The target is a thioesterase family protein with this sequence: MARLALTLPDCNLFSTELPVRIRDINYGQHLSNDALMAMLHEARMQWLQSQGFESELRIGDKGLIMADAAIVFGNEAFYGDVLRIRLGAAEISRASFELYYDVSQQTRTIAQAKTTMVAYDYQRQQICSLPPALRTALERQGLEK

The starting binder is an antibody Fv with these variable domains: VH: QVQLQESGPGLVKPSETLSLTCTVSGFSLRGGEWHWVRQAPGKGLEWLGVIINLRLTVYNTPFTSRLTISVDTSKNQFSLKLSSVTAADTAVYYCARDTYYGLDHWGQGTLVTVSS VL: EIVLTQSPDFQSVTPKEKVTITCRASQSVDGDLHWYQQKPDQSPKLLIKHVSELASGIPSRFSGSGSGTDFTLTINSLEAEDAATYYCQQSLLMIWTFGQGTKLEIK

Here is the predicted structure of the unmutated complex.
Amino acid sequence: MARLALTLPDCNLFSTELPVRIRDINYGQHLSNDALMAMLHEARMQWLQSQGFESELRIGDKGLIMADAAIVFGNEAFYGDVLRIRLGAAEISRASFELYYDVSQQTRTIAQAKTTMVAYDYQRQQICSLPPALRTALERQGLEK
Amino acid sequence: QVQLQESGPGLVKPSETLSLTCTVSGFSLRGGEWHWVRQAPGKGLEWLGVIINLRLTVYNTPFTSRLTISVDTSKNQFSLKLSSVTAADTAVYYCARDTYYGLDHWGQGTLVTVSS
Amino acid sequence: EIVLTQSPDFQSVTPKEKVTITCRASQSVDGDLHWYQQKPDQSPKLLIKHVSELASGIPSRFSGSGSGTDFTLTINSLEAEDAATYYCQQSLLMIWTFGQGTKLEIK
Repeated sequence: MARLALTLPDCNLFSTELPVRIRDINYGQHLSNDALMAMLHEARMQWLQSQGFESELRIGDKGLIMADAAIVFGNEAFYGDVLRIRLGAAEISRASFELYYDVSQQTRTIAQAKTTMVAYDYQRQQICSLPPALRTALERQGLEK
Repeated sequence: QVQLQESGPGLVKPSETLSLTCTVSGFSLRGGEWHWVRQAPGKGLEWLGVIINLRLTVYNTPFTSRLTISVDTSKNQFSLKLSSVTAADTAVYYCARDTYYGLDHWGQGTLVTVSS
Repeated sequence: EIVLTQSPDFQSVTPKEKVTITCRASQSVDGDLHWYQQKPDQSPKLLIKHVSELASGIPSRFSGSGSGTDFTLTINSLEAEDAATYYCQQSLLMIWTFGQGTKLEIK
């Protein structure tokens, strides 16, 4: 099987810094895979809130579900490290988009990841079109805070 | 440019499975939402279903037990299987792409006749 | 299910006249309503997207309007080549629906 590889878009949708905390560390004294996934989720949530959305469960009267995820690990991270997580969007369609994560510490790549996000109407329990405000936020790539 | 081409048998016997393939050129399957639509002779358009981002499928309610949409990324193709066909499934079958701007690219359509 | 009802089902028209076709939705579709043109023995062709935006290459004699549940397709100076069947379609909910179609023929 070929090695998993991700080609990241320009990750200029959003940027944040998150510390690696002691509870994020596995017994081997480095950032656990589960903690990394939680940090990706935190970054996504911060982006949504920066755009005025309450949460991924409440974008107006709609939300997002995750269809898949892929992670390519790089260098290890340790307690007390501060990681920069940059987001990029790609493959934006009527109902879905891919969100890319570039996780780094200074010049070191810690991880690169992708999640596929799909718009969902929780009241009707059906996949729906991306809310217009969310599409606008995705198409505003390059407006970092 | 993006082109879609349906292929498959034009005649299917009742109770058998209708199977069609849409070959996509000029665009990756990852970049769109891929639909099947049919049109019975002299009738209007009927939406059958979609595959989103290569893995999520949504089918029109009457077809949920009979319809399967799948992809073959190595050939940049997506396919339709409709089981237990009857004469009511006789139609022209279209594949189409949506990226947000409506179904902006359609195949030429292929007539499938269900007959003994 | 969102049902789209077009009116009329059929219309015989004279070139250079103004033609209006309506589409009524059983519930609001916001701006997620589109129009397609289908000429005899051809695939459907996207005509108008998101209520009022002309698709690439569509002549300016076509226009769309409406909101909520009531939508209109207008052809301001009919050409002979506009003889076709026209469909509205909603994309708000992923189980998509088409109107029953409106057939225009030249007198």

The site centres on target residues E91 to E98, where a loop carrying S93, R94 and A95 leads into a strand. A second stretch, R124 to S129, offers backbone groups as well as side chains, and the strand residues D68, T116 and V118 and the helix residue R135 add further surface. Binder residues carry the prefix H: for the heavy chain or L: for the light chain, and residues without a prefix belong to the target. Numbering runs sequentially along each chain.

In the starting complex, R94 forms salt bridges with H:D98 and L:D32 and lies against H:Y100, L:S91 and L:W96. CDR-L3 follows Q126 to S129 through backbone hydrogen bonds, while H:R30 pairs with E98 and H:R55 with D68. All structures and changes in binding described here come from computation, and none from experiment. Each variant is built on the best design so far, called the template, and compared with it.

The binder is first changed by H:D98->Q, in CDR-H3, and what follows for predicted binding is severe impairment. The aspartate rests against R94 and forms a salt bridge with it. Glutamine is longer and neutral, able to hydrogen-bond to an arginine but unable to balance its charge. The variant cannot be placed reliably on the target, so the lost ion pair is only the likely cause. The template keeps its aspartate.

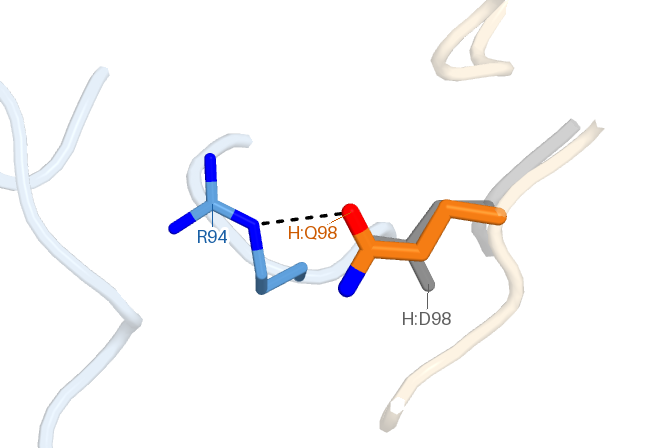
H:D98->Q beside R94, with the old side chain in gray, the new one in orange and the target in blue. Throughout, dashed lines are the polar contacts of just the one model drawn; the discussion ignores those that don't recur across predictions.

With H:R55->V in place in CDR-H2, binding is predicted to be stronger than for the template. The arginine lies against D68 in a salt bridge, whereas valine only grazes A67, D68 and T116. Elsewhere, H:E33 and H:D98 lose their packing against R94, and L:M94 loses a backbone hydrogen bond to Q126. These losses do not explain the gain. Possibly a long, charged side chain costs more to immobilize and desolvate here than its salt bridge repays. This variant becomes the template.

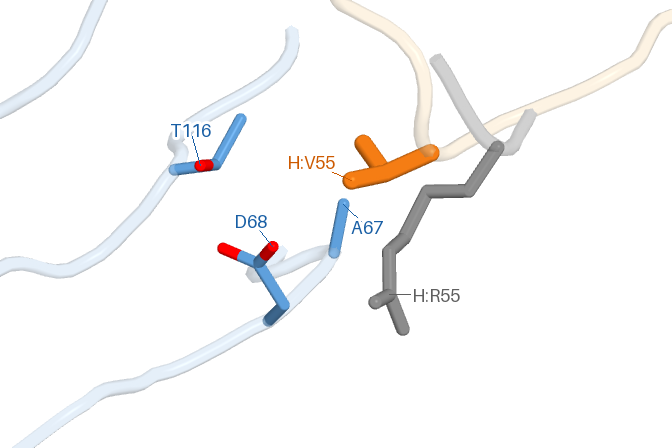
H:R55->V with target residues A67, D68 and T116.

With H:E33->D in CDR-H1 and H:T99->K in CDR-H3, predicted binding rises. The glutamate packs against S93 and hydrogen-bonds to it and to the backbone of R94 and A95. Aspartate, shorter by a methylene group, retains just the hydrogen bond to S93. The main-chain hydrogen bond between H:T99 and R94 also disappears, and the lysine finds no lasting partner on the target. However, L:M94 gains packing against A95 and C128, which suggests that the target loop settles more closely against the light chain. Neither mutation can be credited alone, and both pass into the template.

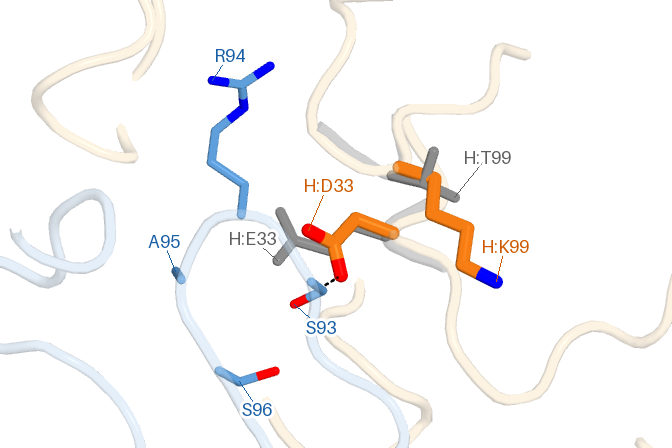
H:E33->D and H:T99->K with target residues S93, R94, A95 and S96.

The next mutation is L:L92->K, in CDR-L3, and the computed result is a large loss of binding. The leucine's backbone hydrogen-bonds to the backbone of S129, while the lysine holds no persistent contact. The L:D32 salt bridge to R94 goes too, along with hydrogen bonds from the L:S91 backbone to S129 and from L:Q27 to R124. New contacts of H:I52 with A95 and H:N53 with S96 do not compensate. An added positive charge near the target's arginines may displace the light-chain loops, so a side chain can matter even where the contact is through the backbone. The leucine stays.

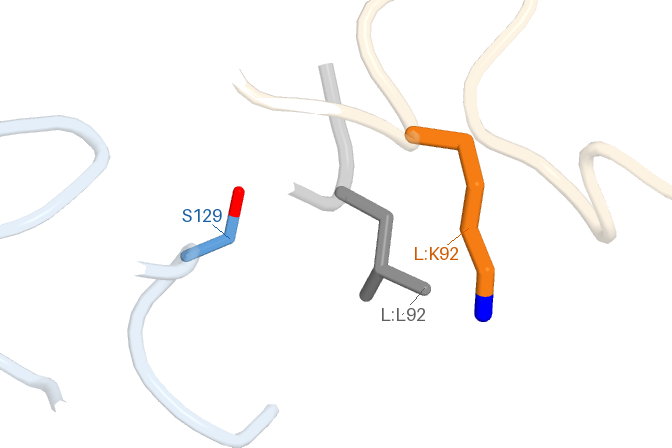
L:L92->K with target residue S129.

With H:R30->K in CDR-H1 and H:L103->F in CDR-H3, modelled binding is far weaker than for the template. There, H:R30 packs against E91, forms salt bridges with E91 and E98, and hydrogen-bonds to the target's Y100, while H:L103 has no sustained contact with the target. No dependable complex emerges for the variant. Lysine keeps the charge but may fail to span the partners of a broad guanidinium group, and phenylalanine may disturb the base of CDR-H3. Either could be responsible, and neither is kept.

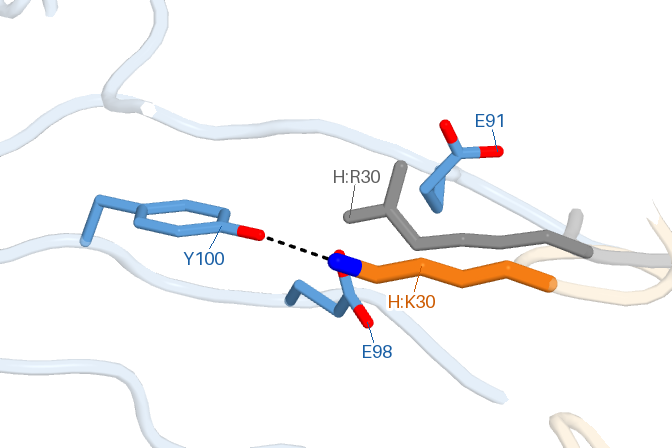
H:R30->K with target residues E91, E98 and Y100.

With H:D98->R in CDR-H3 and L:S91->W in CDR-L3, predicted binding falls steeply. Both original residues hold R94, the aspartate by a salt bridge and the serine by packing and a hydrogen bond. The serine's backbone also bonds to S129. The variant's position on the target is uncertain, but the chemistry suggests repulsion and crowding: a positive charge now faces R94, and a bulky indole replaces a small hydroxyl. Their shares cannot be separated, and the template is unchanged.

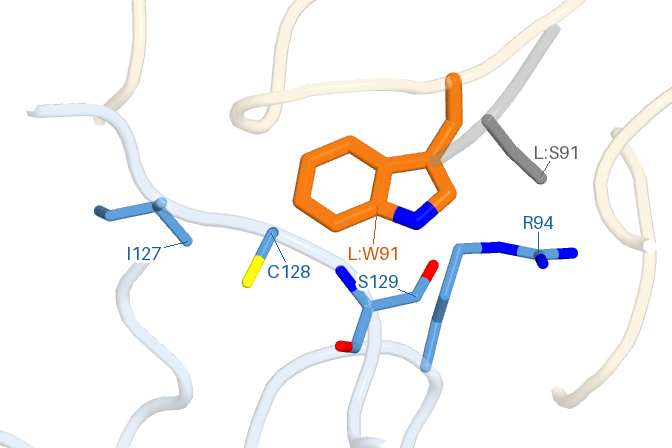
L:S91->W, laid onto the earlier design's pose, with target residues R94, I127, C128 and S129.

The binder is changed by H:V55->N, in CDR-H2, with essentially no net effect on predicted binding. In the current template the valine packs against A67 and D68, and asparagine exchanges that packing for a hydrogen bond to D68. A compact polar residue thus serves about as well as a compact nonpolar one, consistent with the idea that arginine's length or charge is the burden here. The template retains valine.

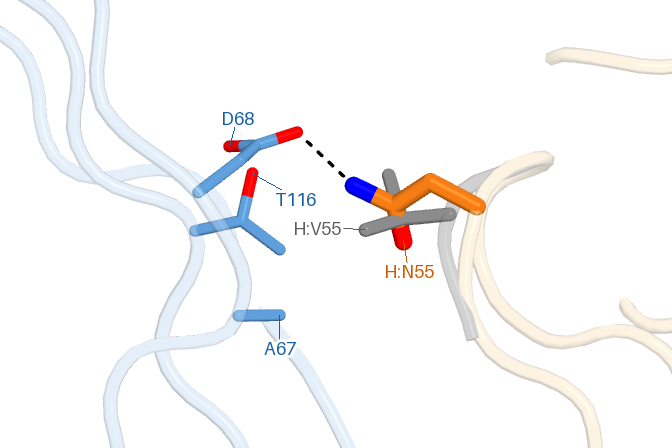
H:V55->N with target residues A67, D68 and T116.

With H:R30->M in CDR-H1 and L:L93->S in CDR-L3, binding is expected to be much weaker than for the template. Methionine has much of arginine's length but cannot reproduce its salt bridges to E91 and E98 or its hydrogen bond to the target's Y100. Serine lacks the nonpolar surface that leucine lays against R124 and Q126. The variant yields no trustworthy bound structure, so these remain plausible causes whose weights are unknown. Both mutations are dropped.

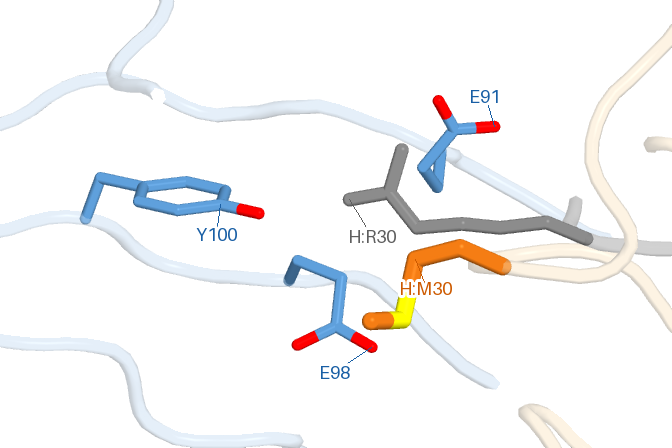
H:R30->M with target residues E91, E98 and Y100.

With L:L93->Q alone in place, computed binding falls. Leucine packs against R124 and Q126, but glutamine merely brushes them. The neighbouring L:L92 loses its main-chain bond to S129, L:M94 its packing against R94, and L:Q27 its hydrogen bond to R124, while H:L56 gains contact with A67. Long polar side chains such as those of R124 and Q126 have hydrocarbon stems, and a leucine resting on these probably steadies the rest of CDR-L3. It remains in the template.

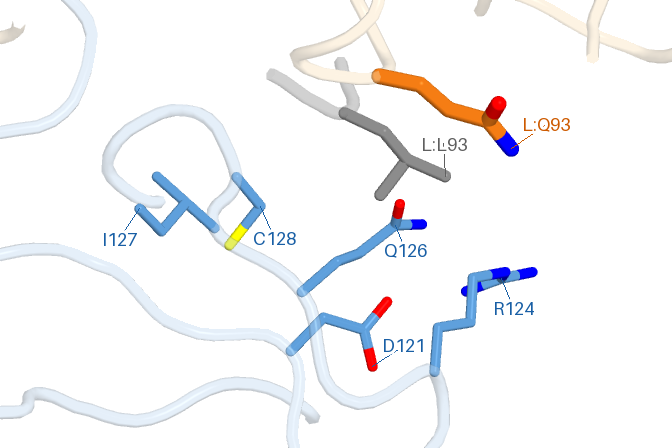
L:L93->Q with target residues D121, R124, Q126, I127 and C128.

The binder is changed by H:D33->R, in CDR-H1, and the predicted consequence is severe impairment. The aspartate hydrogen-bonds to S93, immediately beside R94. Arginine reverses the charge and adds considerable length, so it may both crowd the target loop and repel R94. No reliable arrangement of the complex is available to distinguish these effects, and the mutation is discarded.

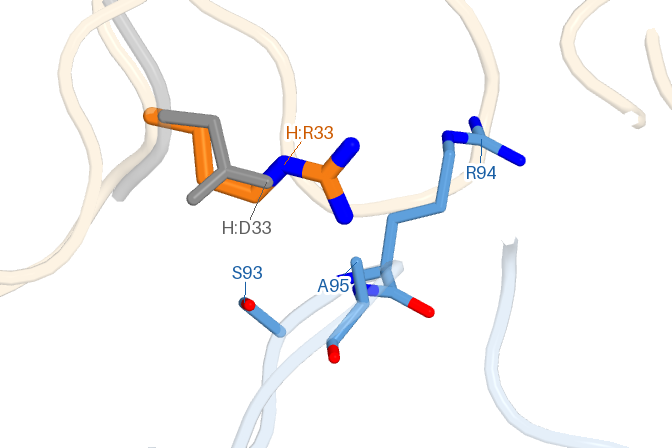
H:D33->R, laid onto the earlier design's pose, with target residues S93, R94 and A95.

With H:G102->A in CDR-H3, predicted binding is far weaker than for the template. The glycine makes only glancing contact with R94, which does not explain so large an effect, and the variant's placement is in doubt. There may be no room for a methyl group, or the loop may need backbone angles that only glycine readily adopts. The template keeps glycine.

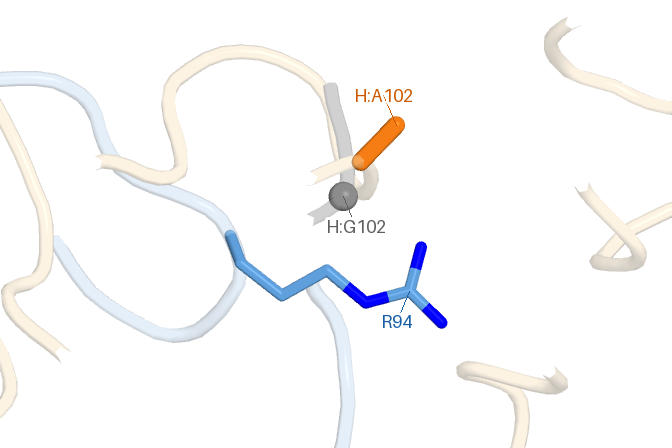
H:G102->A with target residue R94.

With H:D33->Y in CDR-H1, modelled binding drops sharply. Tyrosine could in principle replace the hydrogen bond to S93, but its hydroxyl sits at the far end of a large, rigid ring. Its contacts are unknown because the binding geometry is unresolved. Since tyrosine is neutral, charge repulsion alone cannot account for the sensitivity of this position, and bulk or loss of the acid is the likelier common factor. Aspartate is retained.

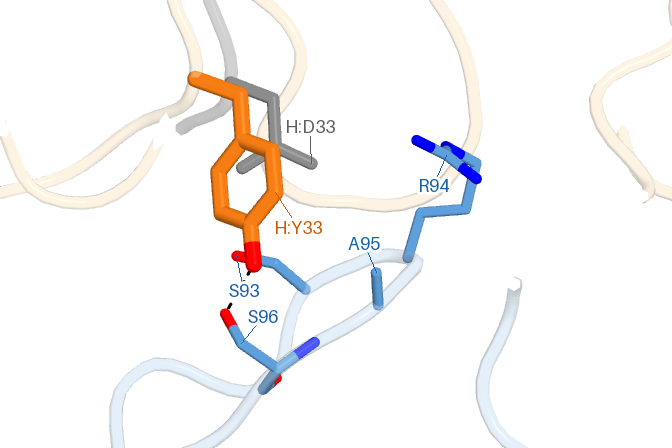
H:D33->Y with target residues S93, R94, A95 and S96.

The same position is changed by H:D33->Q, and what follows is a large predicted loss of binding. No credible complex shows whether the bond to S93 survives. Glutamine is about the size of the glutamate accommodated here in the starting design, so bulk seems an insufficient explanation. What arginine, tyrosine and glutamine all lack is a negative charge, which probably matters so near R94 even without a direct salt bridge. The template is unchanged.

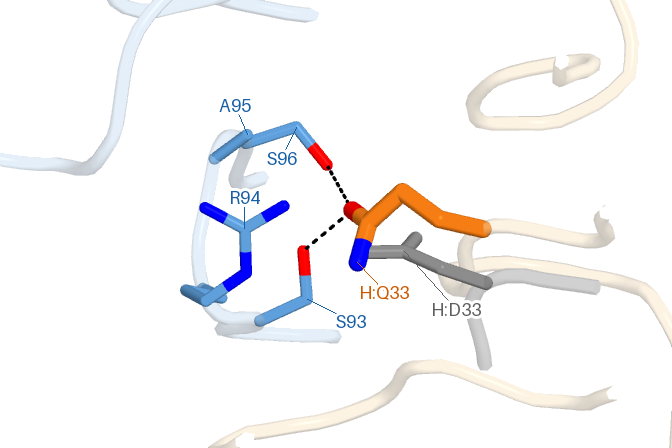
H:D33->Q with target residues S93, R94, A95 and S96.

With H:Y101->S in CDR-H3, computed binding is stronger than for the template. Tyrosine and serine alike only skim R94. The adjacent H:Y100 loses its backbone hydrogen bond to R94, while H:N53 gains hydrogen bonds to S96 and the backbone of E91. The benefit appears indirect: removing a ring that contributes little contact may let the heavy chain seat differently. This variant becomes the template.

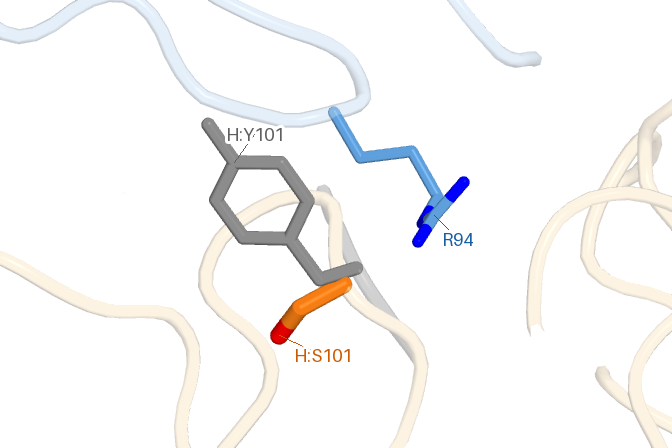
H:Y101->S with target residue R94.

With L:D32->E in CDR-L1 and L:I95->P in CDR-L3, predicted binding stays about level. Glutamate preserves the salt bridge to R94 and adds a hydrogen bond to S129. Proline, which has no backbone NH, gives up isoleucine's backbone hydrogen bond to Q126 and scarcely reaches that residue. Elsewhere, H:V55 gains packing against T116, L:L93 gains packing against C128, and L:H50 bonds to R94, but L:M94 loses its packing against R94, A95 and C128. Gains and losses appear to cancel, and neither mutation is adopted.

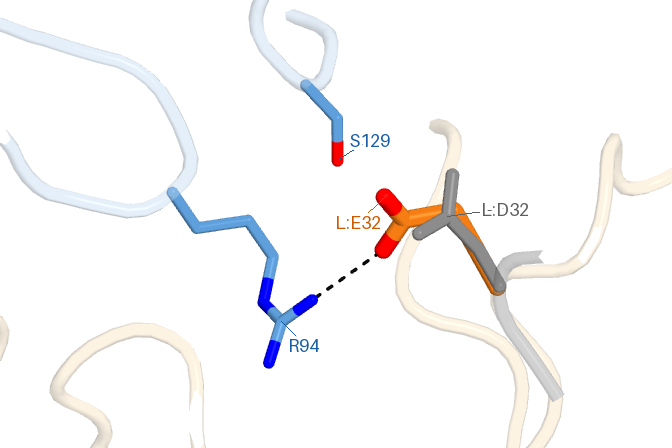
L:D32->E and L:I95->P with target residues R94 and S129.

The best design overall carries H:E33->D, H:R55->V, H:T99->K and H:Y101->S. It is predicted to bind far better than the starting antibody, through a confidently modelled interface. Its sequence is: VH: QVQLQESGPGLVKPSETLSLTCTVSGFSLRGGDWHWVRQAPGKGLEWLGVIINLVLTVYNTPFTSRLTISVDTSKNQFSLKLSSVTAADTAVYYCARDKYSGLDHWGQGTLVTVSS VL: EIVLTQSPDFQSVTPKEKVTITCRASQSVDGDLHWYQQKPDQSPKLLIKHVSELASGIPSRFSGSGSGTDFTLTINSLEAEDAATYYCQQSLLMIWTFGQGTKLEIK

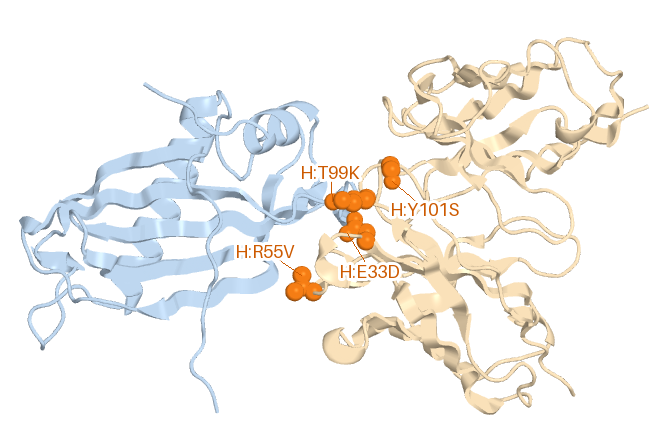
The whole final complex, with the target in pale blue, the binder in pale orange and side chains that differ from the start as orange spheres.

The predictions favor a binder built around R94, with acids at H:98 and L:32 to pair with its charge, a small hydroxyl at L:91, and H:Y100, L:M94 and L:W96 packed around it. Nearby they favor an acid at H:33, glycine at H:102 and serine over tyrosine at H:101. Along R124 to S129, leucines at L:92 and L:93 appear to support the backbone hydrogen bonds of CDR-L3.

In CDR-H2, the preferred arrangement has H:N53 bonding to E91 and S96, H:L56 covering V118 and I127, and a compact neutral residue at H:55. Arginine is the safest choice at H:30, although its replacements come only in paired mutations and it retains just its packing against E91 in the final model. The changes to avoid, on these predictions, are removing the acids near R94, placing a positive charge at H:33 or L:92, making L:93 polar and enlarging H:102.